# Binder contacts on [ribosomal protein bS18]-alanine N-acetyltransferase

The target was bacterial [ribosomal protein bS18]-alanine N-acetyltransferase.

Target sequence: MEIRKMTEKDLDEVLEIEKVSFPSPWSRGLFERELSTPFSRSFVATRQGNPAVVAYLCFWLVDTEGHLLNLAVHPRHRGQKIGGGILGFGIDYCRREGVRLVTLEVRRSNSRALSLYRKFHFQPRGVRRRYYTDTGEDAIVMGLDLEGSGNSSKL

Starting binder sequence: MDFDEFFARNPEARRKYELFMRLYHEYKSGKGKGEERRKQYRILRKLQRRFSKEMLEFRKSRVVVD

Every structure, and every gain, loss or tie in binding, is a computational estimate rather than a measurement.

## The binder's loop and helices

Once S to T at position 61 was introduced, the binder became weaker in prediction than the starting design, which remained the current lead. In this loop, serine had hydrogen-bonded to the target's L68 backbone and E105. Threonine kept those bonds and added packing against L68 and L104, but the binder's backbone bond to target Y132 disappeared, possibly offsetting the gain.

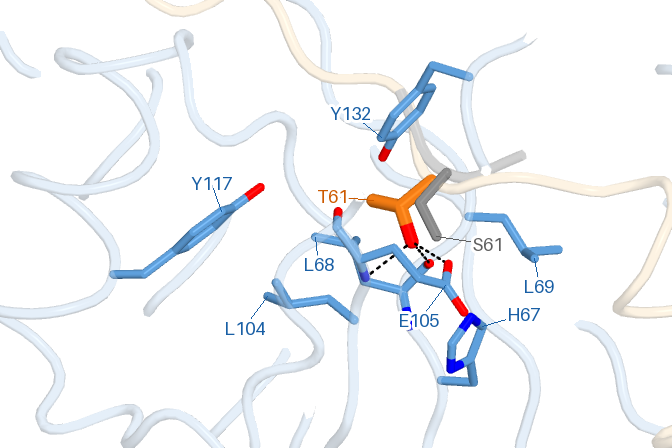
S to T at position 61 beside target L68, L104, E105 and Y132, with the old side chain gray, the new one orange and target residues blue. In every panel, a dashed line is a polar contact in that particular model; the text goes by what most predictions agree on, which may be fewer bonds.

The predicted consequence of F to D at position 7 and Q to L at position 48 was weakened binding. In the first helix, D7 traded packing against target R33 for a salt bridge. In the third, L48 still touched target F39 and V62 but lacked glutamine's amide for bonding to the L61 backbone. Either change could have been responsible.

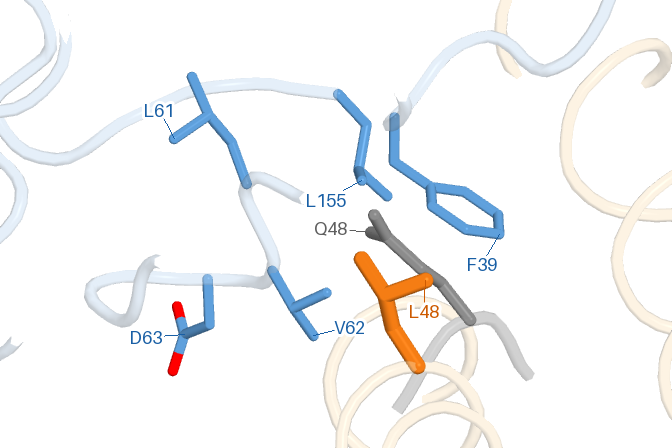
Q to L at position 48, with target F39, L61 and V62.

With Y to Q at position 24 and E to D at position 57 installed, the binder proved far inferior in the calculations. No reliable pose emerged. Y24, in the second helix, had rested on target P38 and L155, while E57 in the loop had paired with target R128. Removing the ring or shortening the acid may have disturbed these contacts.

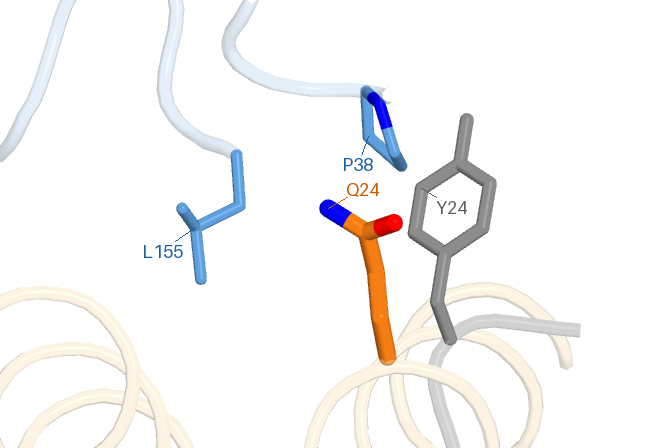
Y to Q at position 24, with target P38 and L155.

The binder bearing R to Y at position 45 and D to N at position 66 was predicted to underperform the current lead, and its placement was uncertain. Tyrosine could not reproduce the salt bridge from R45, in the third helix, to target D63. The terminal D66 had only grazed target R78, G79 and R112, although its charge may have suited those arginines.

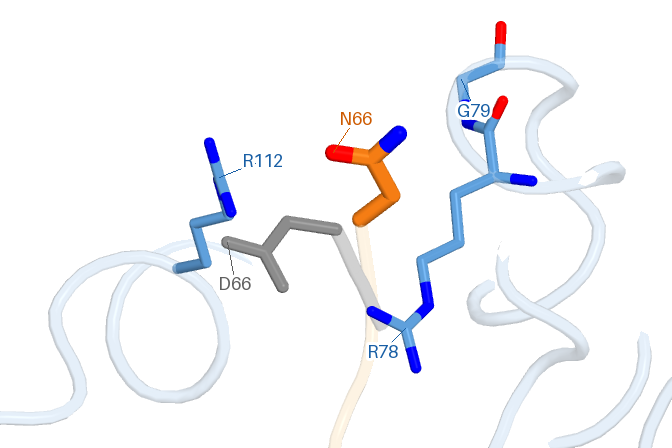
D to N at position 66, with target R78, G79 and R112.

Once F to Y at position 20 was introduced, the modelled binder became neither tighter nor weaker, and the current lead stood. The ring, in the second helix, still lay against target P38 and F39, which apparently tolerated the hydroxyl. It lost touch with target L155, but the binder's Y27 picked up that contact.

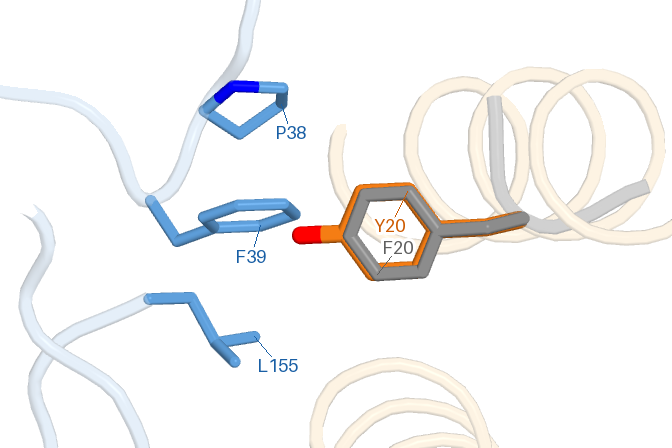
F to Y at position 20, with target P38, F39 and L155.

## The binder's strand and helical face

The computed consequence of V to F at position 64 was weakened binding. Valine had nestled against target S21, F22, A72 and R78 while its backbone paired with L71 and V73. A phenyl ring may have been too bulky for this strand position, though no dependable pose was available to confirm it.

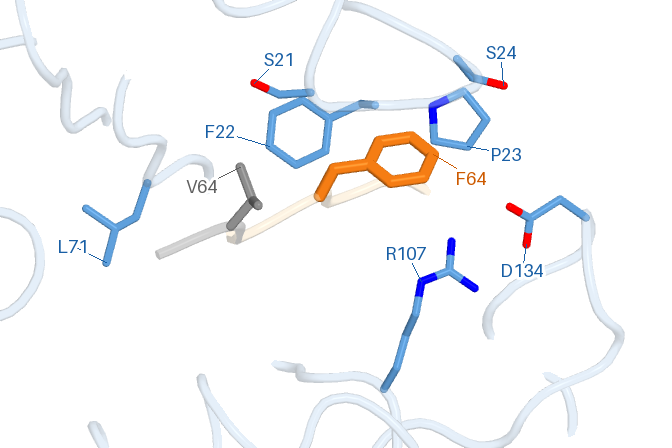
V to F at position 64, laid onto the earlier design's pose, with target S21, F22 and L71.

With F to K at position 20 and R to G at position 45 installed, the binder was predicted to be far inferior and could not be placed with confidence. Lysine put a charge where a ring had covered target P38 and F39. Glycine, which tends to destabilize helices, removed the side chain that paired with target D63. Both were plausible liabilities.

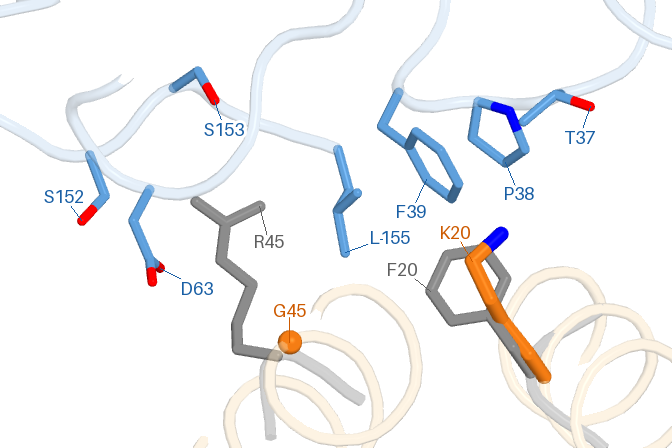
F to K at position 20 and R to G at position 45, laid onto the earlier design's pose, with target P38, F39 and D63.

The binder bearing Y to F at position 24 and R to Y at position 45 underperformed the current lead in prediction, again without a trustworthy pose. Phenylalanine retained a ring suited to target P38. Every variant lacking R45 had fared worse, suggesting that its bridge to target D63 mattered, but none had changed that residue alone.

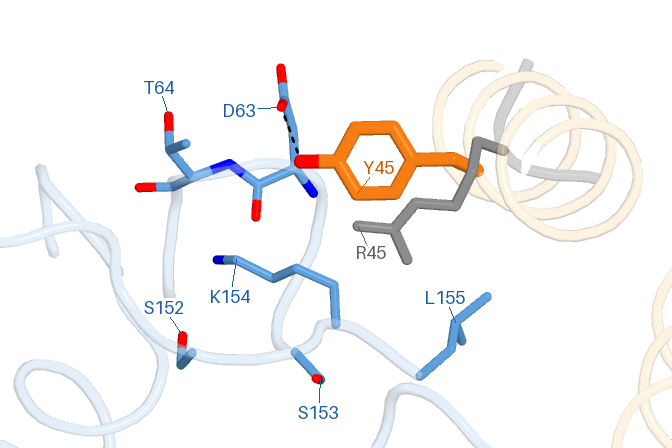
R to Y at position 45, with target D63, S153 and L155.

## The loop beside target Y131 and Y132

Once K to P at position 60 was introduced, the binder became tighter in prediction, and this variant became the current lead. Proline gave up lysine's hydrogen bond to the target's Y131 backbone but still packed against Y131 and Y132. The binder's neighboring S61 gained packing on target L68 and a backbone bond to E105. Proline's restricted backbone probably helped hold the loop in a fitting shape.

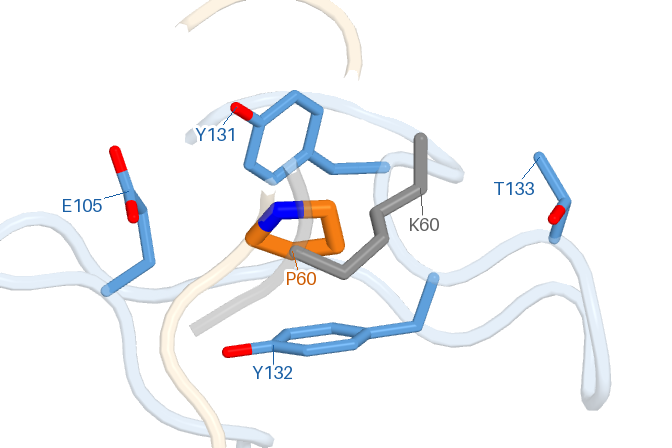
K to P at position 60, with target E105, Y131 and Y132.

The predicted consequence of E to P at position 57 and S to T at position 61 was greatly strengthened binding, and both joined P60 in the current lead. Position 57 exchanged its salt bridge with target R128 for a backbone hydrogen bond to Y131. T61 added packing against target L69 and L104, this time keeping the bond to Y132. Threonine had been unfavorable in the starting loop, so the prolines may have positioned it better, or P57 may have supplied the gain itself.

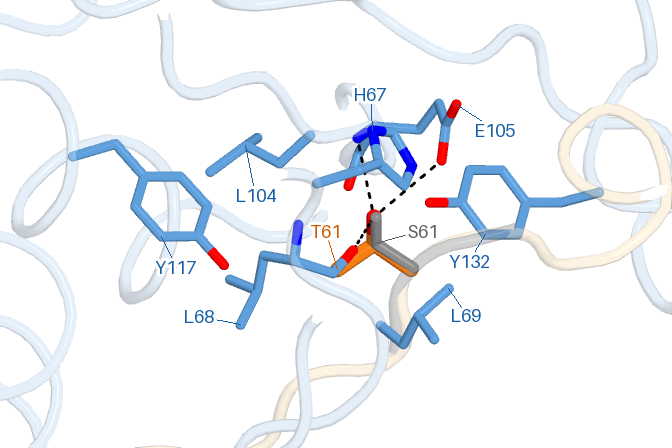
S to T at position 61, with target L68, L69, L104, E105 and Y132.

With R to Y at position 59 installed, the modelled binder proved inferior to the current lead. In the loop, arginine had lain against target W26 and L69 and formed a salt bridge with E34. Tyrosine spread its packing to L30 and W60 but offered E34 only a neutral hydrogen bond. Charge pairing seemed to count for more than broader contact.

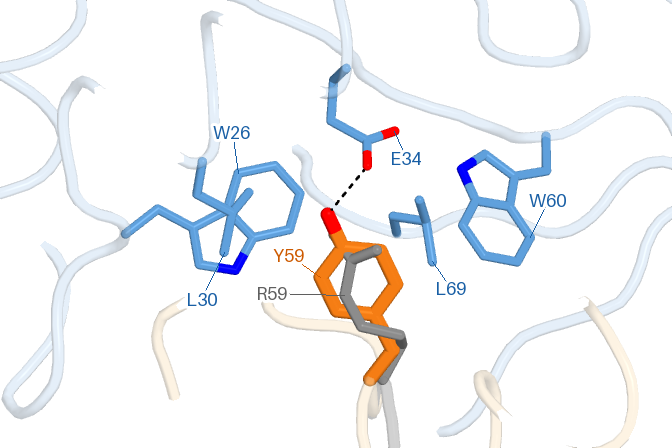
R to Y at position 59, with target W26, L30, E34, W60 and L69.

The binder bearing F to Y at position 20 and R to Y at position 59 was predicted to underperform the current lead by a wide margin. Y20 stayed on target P38 and F39, but Y59 lost contact with E34 altogether, and the binder's Q48 no longer bonded to target L61. The drop exceeded that for Y59 alone, so Y20 was apparently not harmless in this setting.

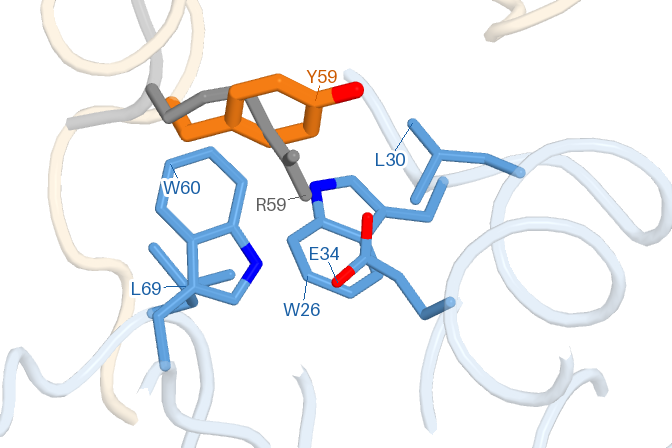
R to Y at position 59, with target W26, L30, E34 and W60.

## The surface around target W60 and the adjoining loop and strand

Once F to Y at position 20 and S to V at position 52 were introduced, the binder became much weaker in prediction. Y20 kept phenylalanine's contacts. In the third helix, V52 added target F39 to serine's partners, W60 and V62. However, the binder's D2 and Q48 lost their hydrogen bonds to target S27 and L61, hinting that the helices had shifted.

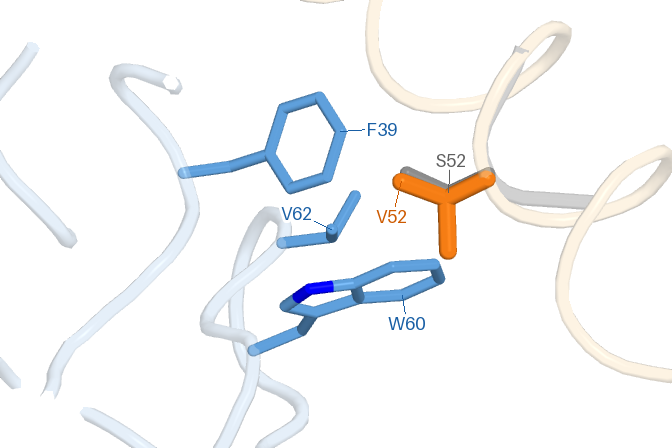
S to V at position 52, with target F39, W60 and V62.

The computed consequence of P to L at position 60 was greatly weakened binding. Leucine packed on target Y131 and formed a backbone bond to it, but left Y132. The binder's L56 and P57 lost their own backbone bonds to Y131. This supported the inference that proline organized the surrounding loop.

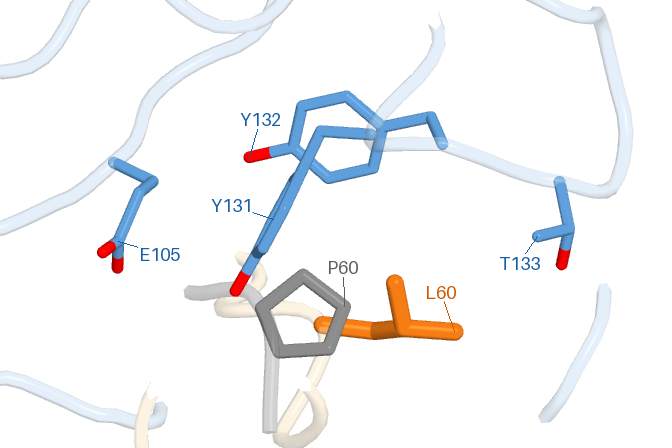
P to L at position 60, with target Y131 and Y132.

With R to Y at position 59 and V to K at position 64 installed, the binder was predicted to be far inferior. Y59 again reduced the salt bridge with target E34 to a hydrogen bond. K64 preserved the strand pairing but brought a positive charge close to target R78. Repulsion there could explain why the pair fared worse than Y59 alone.

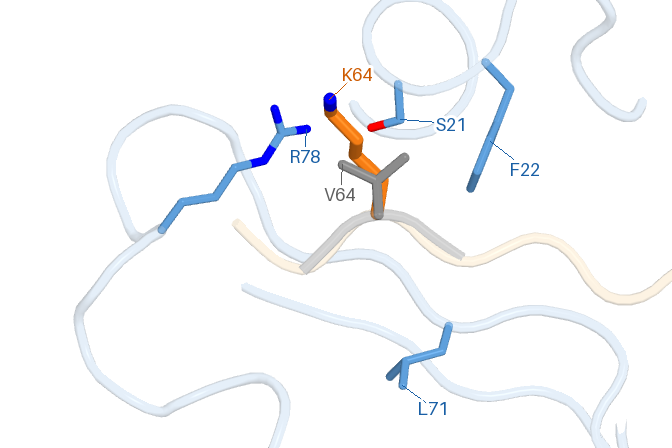
V to K at position 64, with target S21, F22, L71 and R78.

The binder bearing S to V at position 52 and V to A at position 63 underperformed the current lead in prediction. V52 again reached target F39. In the strand, A63 kept its backbone bond to target N110 but was too short for valine's packing against L71, A113 and Y117. That loss looked unfavorable, although its cost was not isolated.

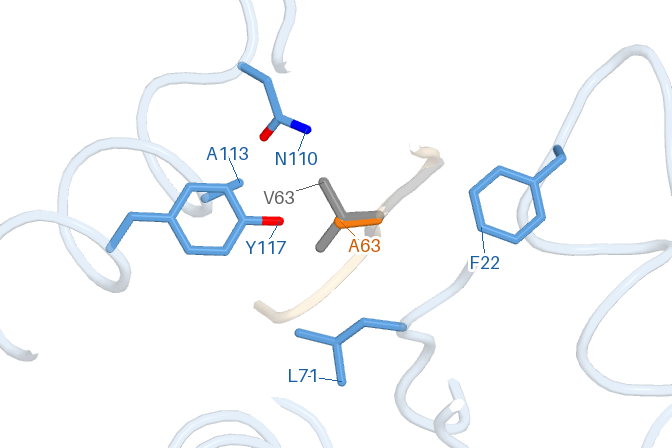
V to A at position 63, with target L71, N110, A113 and Y117.

Once D to S at position 2 and R to A at position 59 were introduced, the binder became much weaker in prediction, with no convincing pose. Near the amino terminus, D2 had hydrogen-bonded to target S27 and touched L30. Alanine could supply neither arginine's charge for target E34 nor its reach to W26 and L69. The two effects could not be separated.

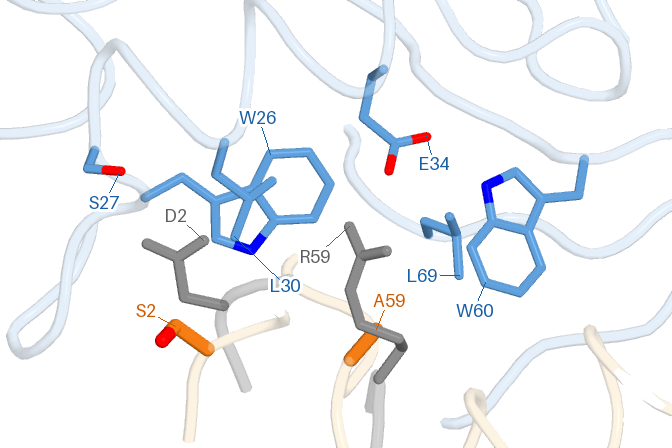
R to A at position 59 and D to S at position 2, with target W26, S27, L30, E34 and L69.

The predicted consequence of S to V at position 52, on its own, was weakened binding. Valine gained target F39 alongside W60 and V62, but the binder's Q48 lost its bond to target L61, and its F3 left target E34. A branched side chain may have fitted this close helical contact less well than serine.

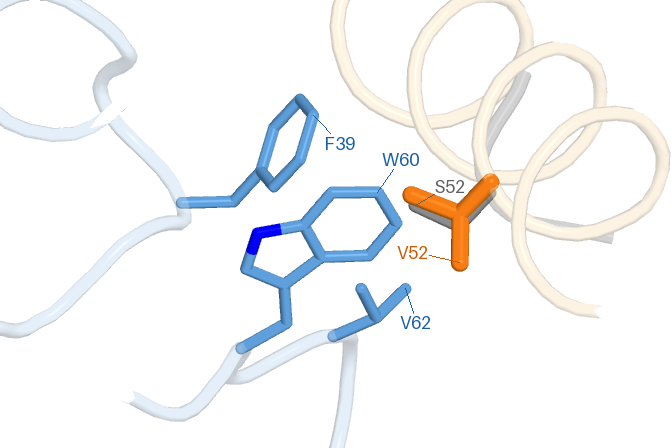
S to V at position 52, with target F39, W60 and V62.

With Q to E at position 48 installed, the modelled binder proved inferior. Glutamate still packed on target F39 and V62 but lost the hydrogen bond to the L61 backbone, as leucine had. Glutamine's amide can donate a hydrogen bond and a carboxylate cannot, which probably explained the decline.

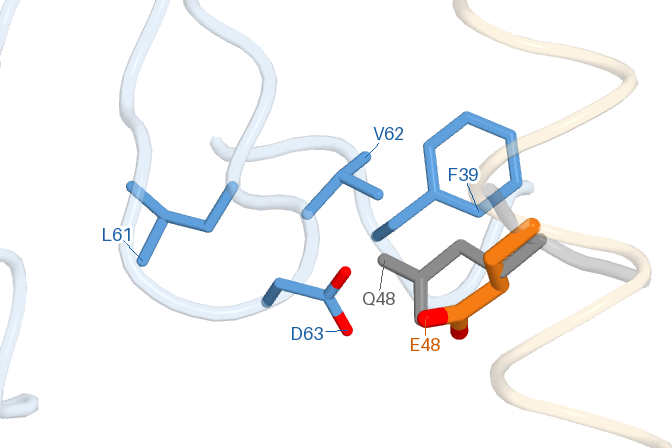
Q to E at position 48, with target F39, L61 and V62.

## The interface as a whole

The best design carried E to P at position 57, K to P at position 60 and S to T at position 61. It was predicted to bind far better than the starting design, with a confidently modelled interface.

Final binder sequence: MDFDEFFARNPEARRKYELFMRLYHEYKSGKGKGEERRKQYRILRKLQRRFSKEMLPFRPTRVVVD

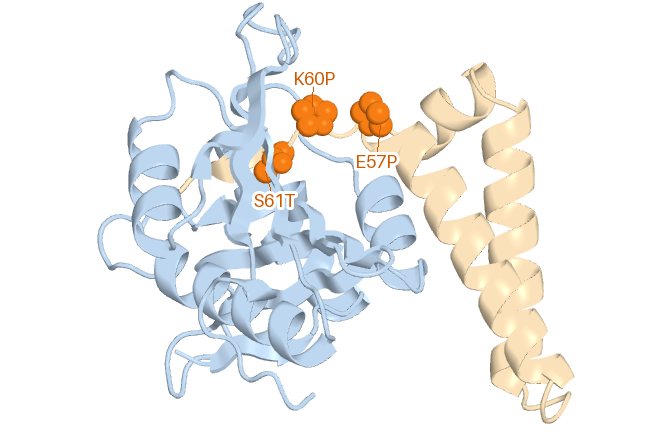
The whole final complex, with the target pale blue, the binder pale orange and side chains that differ from the start as orange spheres.

The predictions favored a constrained binder loop against target Y131 and Y132, with proline at position 60 and, as a pair, P57 and T61. They also favored arginine at position 59 opposite target E34. In the strand, compact nonpolar valines suited positions 63 and 64, with the evidence clearest at 64. The binder's R62, never varied, paired with target E18 and bonded to the L69 and L71 backbone.

Along the helices, the predictions favored a hydrogen-bond donor at position 48 and a small residue at position 52. Less directly, they supported R45 opposite target D63 and aromatic rings at positions 20 and 24 over target P38. They argued against bulk or positive charge at position 64, leucine at 60, and tyrosine at 20 combined with Y59 or V52. Extra packing was generally a poor exchange when it cost an existing salt bridge or hydrogen bond.